Q: The target is a heavy metal transport/detoxification protein from Micrococcales: MATVTALSVSGMHCNHCASSVTRELKAVDGVEEVIVELHANETSSVRVISDDPLPEDALRAAIDEAGYDVTGVEVLEDAVAAEYAQQAPARQAPHTLPIVRS

The starting antibody Fv, numbered sequentially along each chain, is: VH: EVQLQQSGPELEKPGASVKISCMASGYTFTRDYMNWVKQSNGKSLEWIGNIFWRSGSTRYNQKFKDKATLTVDKSSSTAYMQLKSLTSEDSAVYYCARMNYGRKLYELGSYWGQGTSVTVSS VL: DIVMTQSPATLSVTPGDRVSLSCRASQSISKYVHWYQQKSHESPRLLIKYNSPVGIPSRFSGSGSGSDFTLSINSVEPEDVGVYYCQNALSSPYTFGSGTKLEIK

The two are predicted to dock like this:
Amino acid sequence: MATVTALSVSGMHCNHCASSVTRELKAVDGVEEVIVELHANETSSVRVISDDPLPEDALRAAIDEAGYDVTGVEVLEDAVAAEYAQQAPARQAPHTLPIVRS
Amino acid sequence: EVQLQQSGPELEKPGASVKISCMASGYTFTRDYMNWVKQSNGKSLEWIGNIFWRSGSTRYNQKFKDKATLTVDKSSSTAYMQLKSLTSEDSAVYYCARMNYGRKLYELGSYWGQGTSVTVSS
Amino acid sequence: DIVMTQSPATLSVTPGDRVSLSCRASQSISKYVHWYQQKSHESPRLLIKYNSPVGIPSRFSGSGSGSDFTLSINSVEPEDVGVYYCQNALSSPYTFGSGTKLEIK
């Protein structure tokens, strides 16, 4: 089974921000993949892929260490999580940055 | 040796504020949370919230968001919790604690302060 | 909020008994449960993290996943008297059960 934890993150403005967040999240035991969808000057989406749900504060600590703010957390499991992870489209929106995969 | 040393007992009147301190020693605390717990009647344990030492970022149990304020002073290795607008319902023992549910899932360590008794008299 | 329900509230035993303390979460918390022991006039002490003992006597063990968890003591000793709490360690608020008081008959 796959779990996707969708974190809403504010304060990320560039690819360097995305790389820092990805690095810190990859250091958390159990994280398999990190997908960052940057939205400069808005709330960005960070999706963490793992086999099982991971402790909330483990994921928050990674974002706190990178220097950004978690404003929302949503956890999806099994078939719903797998489908959601595959839908990670970069939308054609003003100033939408590329999706960064881990 | 890890030690969490809390400030002494408080006796206050309704409506007052109190600030409890928790001094940490014997471990590297900068990439970790300090947690606060209320124990009522020697039984009920309630998680109040936590604070990340490095950033000062806080997370509160919704029940306590208008009651408690968490801060840290890294230079003195001291975490603080302020309780405002005290009522008799705030009479309890308050603990600071490292609960070991940060980034390293396999790290084993939980350390609790000795507790601070707060009594609110009418 | 995840409600942690512990049973029984009180467990009276004879030294040497094998006992099991129950904790049920109102929704799945995977394996992320903590167990604490609190002796009279002391702070809580972590016994079990995610079913793994934390430098404690081998007679203590934890089991379970999802929503049903058990703390087992395979041969109770007089020094085990105290209150045992489970805690949701998956997501905030990190709620505790109401405790099981272990007594010697």

A: All structures and binding outcomes here are computed predictions, not assay measurements.

Q: The first design combines heavy-chain R31A in CDR-H1 with S55D in CDR-H2. R31 forms salt bridges with the target's helical E24 and E65, while S55 grazes target D64. Is the effect on predicted affinity positive, negative, or null?

A: Strongly negative, so the start remains the reference. No reliable binding pose emerges. Removing a positive charge and adding a negative one probably both suit this acidic surface poorly, though their effects cannot be separated.

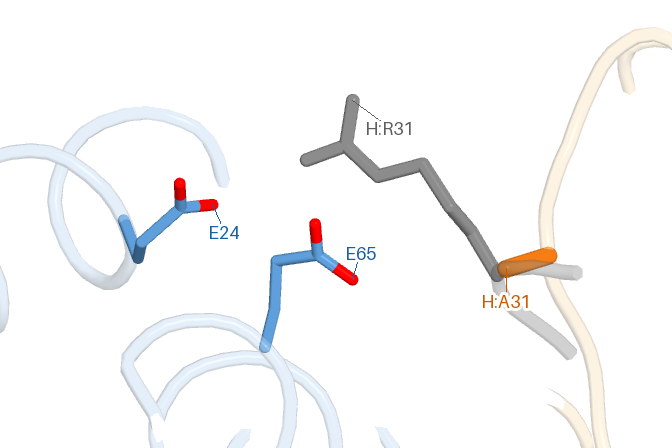
Heavy-chain R31A overlaid on the reference pose near target E24 and E65, with the old side chain gray, the new one orange and target residues blue. These views use one predicted model apiece and draw its polar contacts as dashes; the text follows the consensus of the predictions, so the two can differ.

Q: Heavy-chain G109P and S110H change CDR-H3 residues with no lasting target contact. How does this design compare with the reference?

A: It probably matches the reference and is not kept. Neither new residue engages the target. Heavy-chain L105 loses its packing against target D29 and P55, apparently at little cost.

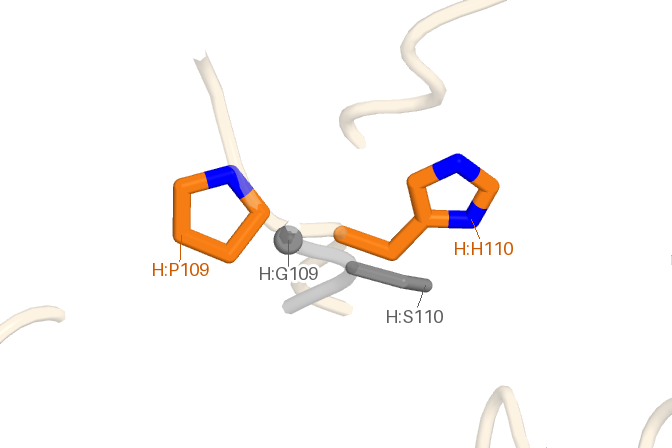
Heavy-chain G109P and S110H, with no target residue close enough to show.

Q: Heavy-chain R31H and R103F replace two arginines that pair with target E24. R31 also pairs with target E65, and R103, in CDR-H3, rests against target V28. Does predicted affinity improve?

A: No, poorer affinity is predicted, so both arginines stay. H31 makes no stable contact, F103 lies against target E65, and heavy-chain R54 and L105 lose packing. The missing salt bridges are the likely cause.

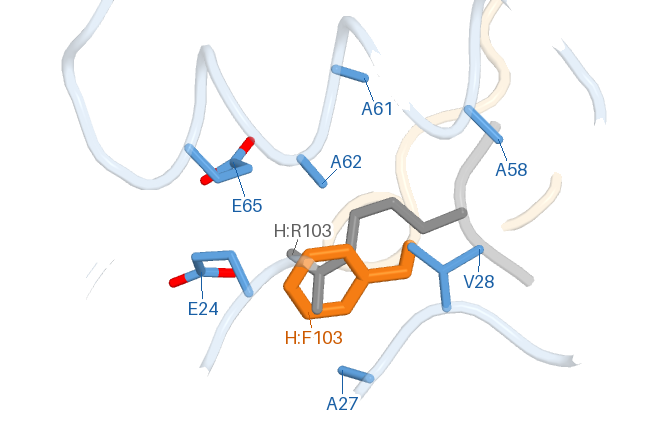
Heavy-chain R103F among target residues including E24, V28 and E65.

Q: Heavy-chain F52Y alters a CDR-H2 ring lying against target A61 and D64, and light-chain A89V alters a CDR-L3 residue grazing target P55. Is the prediction a stronger binder, a weaker binder, or no change?

A: No appreciable change, and neither is kept. Y52 preserves the packing and adds a hydrogen bond to target E65 without evident benefit. V89 still only brushes target P55.

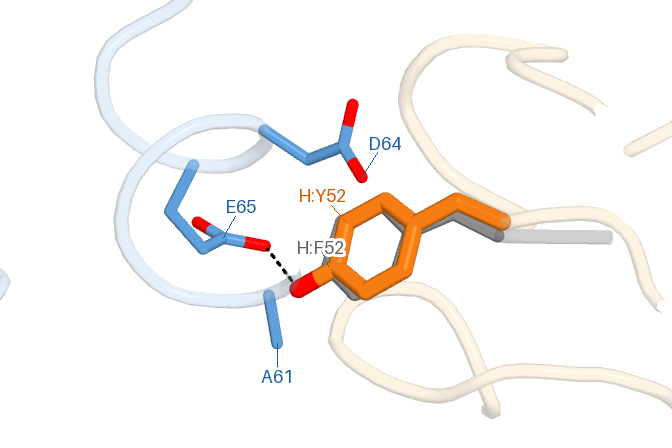
Heavy-chain F52Y beside target A61, D64 and E65.

Q: Heavy-chain F52I alone swaps that ring on target A61 and D64 for a branched side chain. Is the effect positive, negative, or null?

A: Positive for predicted affinity, making this the reference. I52 sits against target R60 and D64. Heavy-chain Y33 and N50 gain contacts with target R60, and heavy-chain R59 no longer crowds that like charge. The smaller side chain may let its neighbors settle better against the helix.

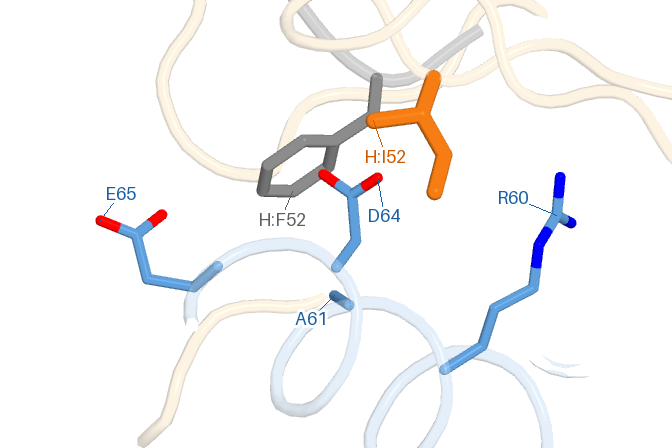
Heavy-chain F52I beside target R60, A61, D64 and E65.

Q: Heavy-chain Y33F and G109S come with light-chain N51G in CDR-L2. Only Y33, in CDR-H1, steadily touches the target, covering D57, R60 and A61 and hydrogen bonding to the D57 and A61 backbones. How does this design compare?

A: It probably outperforms the reference, and all three changes carry forward. F33 keeps the packing without the hydrogen bonds, while S109 and G51 stay off the target. Heavy-chain R31 gains a backbone hydrogen bond to target D64 as heavy-chain S55 loses its bond there, and heavy-chain R54 reaches target G67 and Y68. The hydroxyl seems dispensable, but no single change can take the credit.

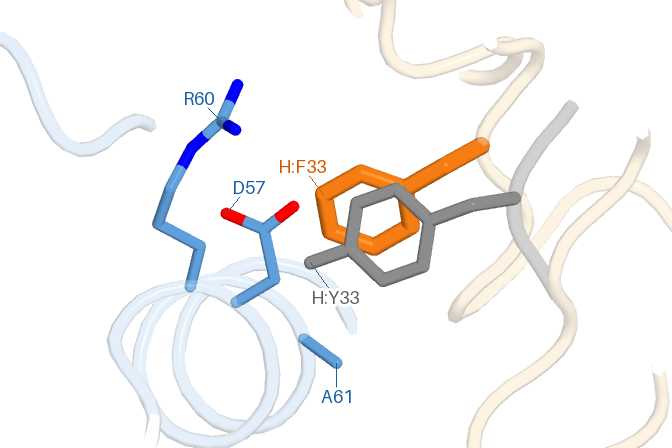
Heavy-chain Y33F beside target D57, R60 and A61.

Q: Next are heavy-chain R31N and D32I with light-chain S92K. R31 contacts target E24, A61, D64 and E65, D32 skims target D64, and S92, in CDR-L3, hydrogen bonds to target E56. Is predicted affinity better?

A: No, it is predicted to be far poorer, and the reference stands. The complex has no dependable pose, so the new contacts are unknown. Losing R31 is a plausible cause, since every design replacing it falls behind, although none changes it alone.

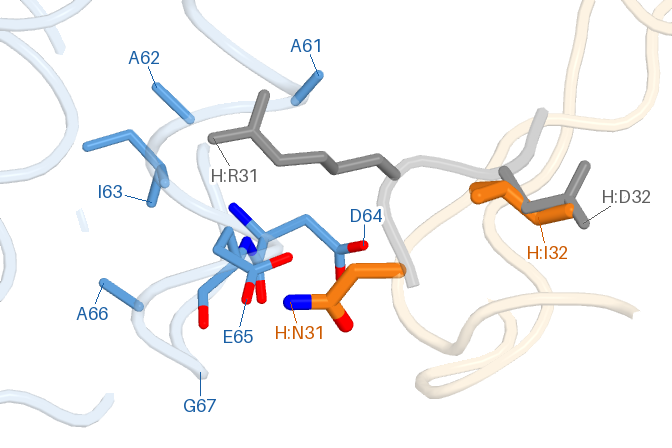
Heavy-chain R31N and D32I overlaid on the reference pose, beside target A61 through G67.

Q: Light-chain S91R replaces a CDR-L3 serine that just reaches target E56. Stronger binder, weaker binder, or no change?

A: Essentially no change is predicted, so S91 stays. The arginine also only grazes target E56. Being near an acid is apparently not enough to form a salt bridge.

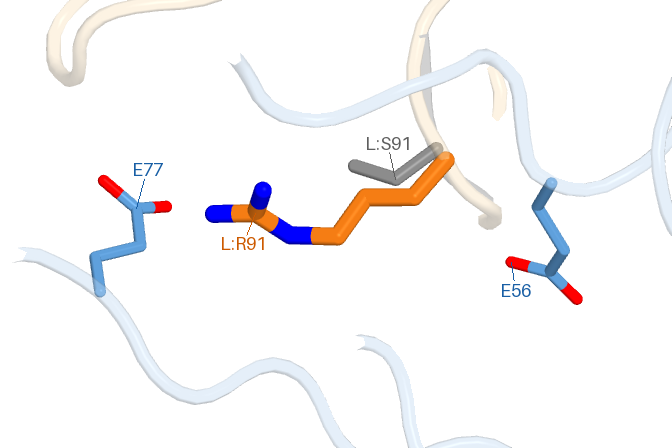
Light-chain S91R with target E56 and E77.

Q: Heavy-chain F33Y and I52F restore two starting residues. F33 lies against target D57, R60 and A61, and I52 against target R60 and D64. Is the effect positive, negative, or null?

A: Negative for computed affinity, so F33 and I52 remain. Y33 covers the same residues without recovering its hydrogen bonds, and F52 trades target R60 for A61. This fits isoleucine suiting position 52 better than a ring, but leaves the role of position 33 unresolved.

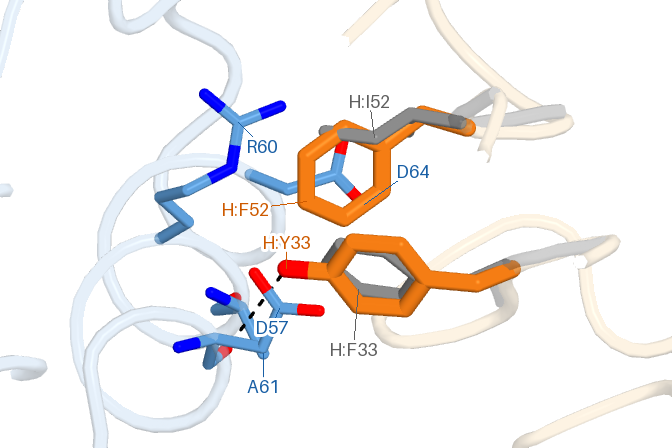
Heavy-chain F33Y and I52F with target D57, R60, A61 and D64.

Q: Heavy-chain I52L moves the branch point of the side chain touching target R60 and D64. How does it fare against the reference?

A: It probably matches the reference, which keeps I52. Leucine retains only the contact with target D64, suggesting that aliphatic character matters more here than exact shape.

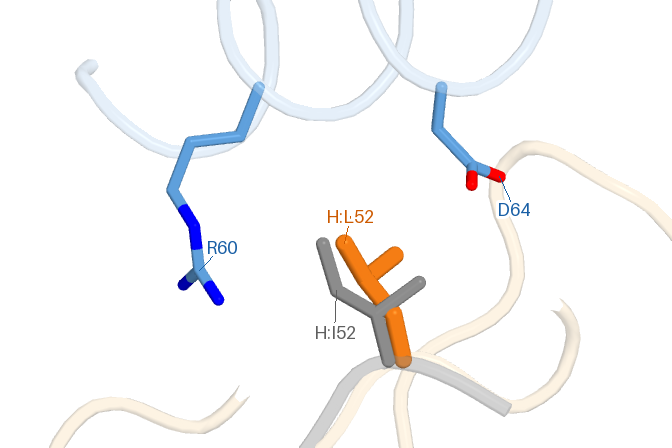
Heavy-chain I52L beside target R60 and D64.

Q: Heavy-chain N50R in CDR-H2 joins light-chain S91G and Y94F in CDR-L3. N50 hydrogen bonds to target D57 and R60, S91 brushes target E56, and Y94 both rests on and hydrogen bonds to target D57. Does predicted affinity rise?

A: No, much poorer affinity is expected, and all three are dropped. R50 forms a salt bridge with target D57 but sits near the target's positive R60. F94 keeps only its packing, and G91 loses contact. Despite some new contacts elsewhere, heavy-chain R31 loses its salt bridge to target E24. Repulsion and lost hydrogen bonds could both contribute.

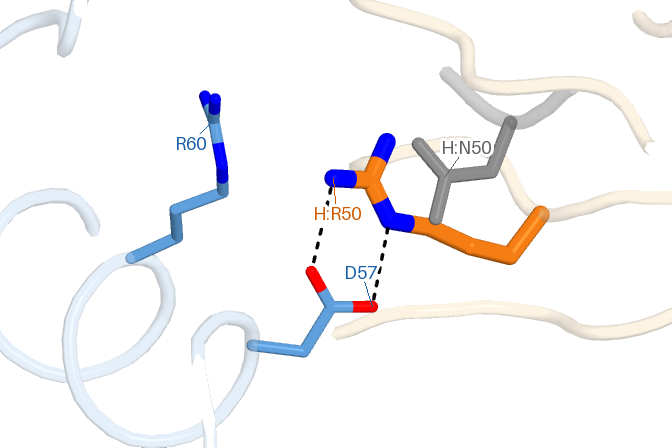
Heavy-chain N50R beside target D57 and R60.

Q: Heavy-chain L105I changes a CDR-H3 residue resting on target loop residue D29, and light-chain S52K changes a CDR-L2 residue without stable contact. Stronger, weaker, or unchanged?

A: Predicted binding is about unchanged, and neither is adopted. I105 only skims target V28, D29 and A58, and K52 finds no partner. Close packing at heavy-chain position 105 seems to count for little.

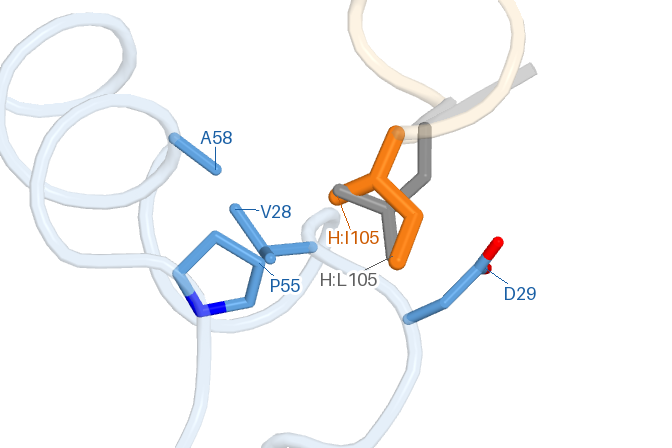
Heavy-chain L105I with target V28, D29, P55 and A58.

Q: Heavy-chain R103H and L105I come with light-chain S92P. The old residues respectively form a salt bridge with target E24, lean on target D29 and hydrogen bond to target E56. Is the effect positive, negative, or null?

A: Roughly null in the prediction, so the reference holds. H103 lies against target A27, I105 makes only glancing contact, and P92 rests on target E56. The lost polar contacts may be dispensable or offset by the new packing.

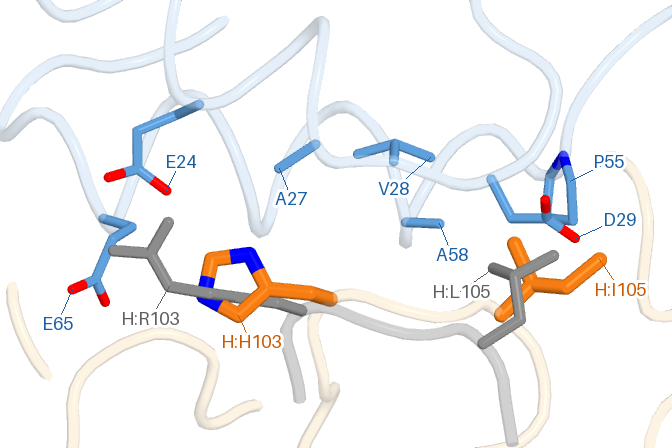
Heavy-chain R103H and L105I among target residues including E24, A27 and D29.

Q: Heavy-chain F33I replaces the ring on target D57, R60 and A61, while heavy-chain R103K alters the residue paired with target E24. How does this design compare?

A: It probably performs like the reference and is set aside. I33 holds only target D57, and K103 loses the salt bridge. New contacts from heavy-chain R54 to target G67 and heavy-chain S57 to target D69 may compensate.

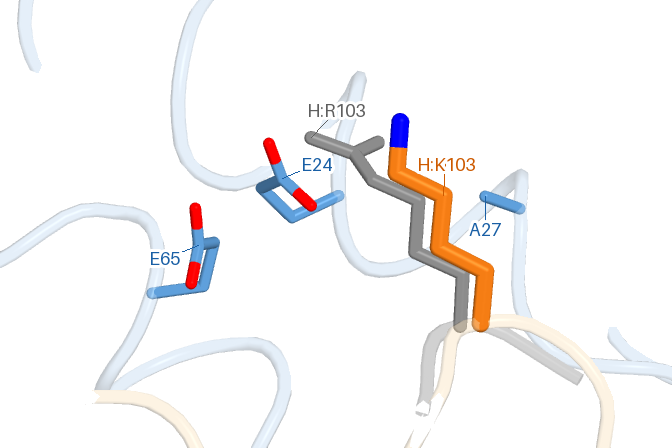
Heavy-chain R103K with target E24, A27 and E65.

Q: Light-chain Y32I in CDR-L1 and Y50L in CDR-L2 replace two rings lying against target loop residue P55. Is modelled affinity better?

A: No, it is predicted to be about equal, and the tyrosines stay. I32 still meets target P55, L50 does not, and heavy-chain contacts show both gains and losses. This edge apparently does not require aromatic rings.

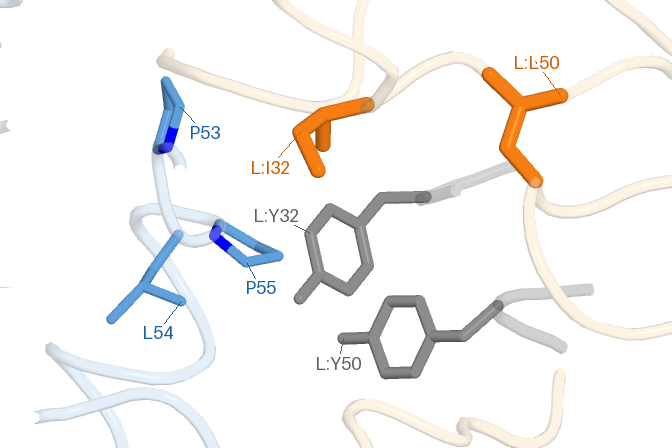
Light-chain Y32I and Y50L beside target P53, L54 and P55.

Q: Heavy-chain N50S shortens the residue hydrogen bonding to target D57 and R60, and heavy-chain S110I changes one with no persistent contact. Stronger binder, weaker binder, or no change?

A: A stronger binder is predicted, and it becomes the reference. S50 only grazes target D57, and I110 stays off the target. Heavy-chain R59 gains a salt bridge with target D57 and heavy-chain K104 reaches target A27 and D29, while heavy-chain I52 leaves target R60. Serine may make room for R59, but neither change is isolated.

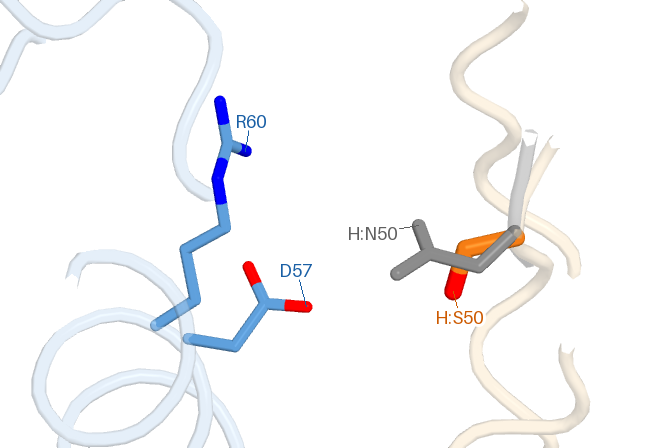
Heavy-chain N50S beside target D57 and R60.

Q: Which design is best overall?

A: The one carrying heavy-chain Y33F, N50S, F52I, G109S and S110I with light-chain N51G. Its interface is confidently modelled, and it is predicted to bind far better than the start: VH: EVQLQQSGPELEKPGASVKISCMASGYTFTRDFMNWVKQSNGKSLEWIGSIIWRSGSTRYNQKFKDKATLTVDKSSSTAYMQLKSLTSEDSAVYYCARMNYGRKLYELSIYWGQGTSVTVSS VL: DIVMTQSPATLSVTPGDRVSLSCRASQSISKYVHWYQQKSHESPRLLIKYGSPVGIPSRFSGSGSGSDFTLSINSVEPEDVGVYYCQNALSSPYTFGSGTKLEIK

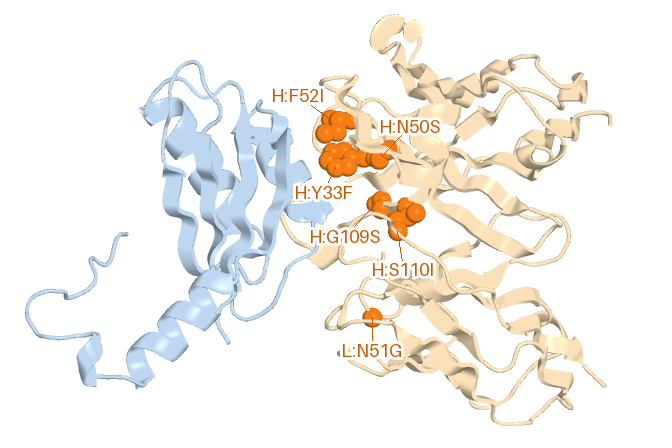
The final complex, with the target pale blue, the binder pale orange and side chains that differ from the start as orange spheres.

Q: What does this target want from a binder?

A: The predictions favor positive side chains placed to pair with its acids: heavy-chain R31 with target E24 and E65, heavy-chain R54 with target D64 and D69, and heavy-chain R59 with target E56 and D57. Along the target helix from D57 to D64, they favor an aliphatic residue at heavy-chain 52, the only improvement isolated. A hydrophobic residue at heavy-chain 33 and a small one at 50 also fit. Heavy-chain Y101 and light-chain L90 and Y94 complete the packing around target P53 to A61, while heavy-chain 103 and 105 and light-chain 32 and 50 appear tolerant.

The predictions argue against an aromatic ring at heavy-chain 52. Less certainly, since these changes come in combinations, they also argue against replacing heavy-chain R31, adding an acid at heavy-chain 55, or putting arginine at heavy-chain 50 beside target R60.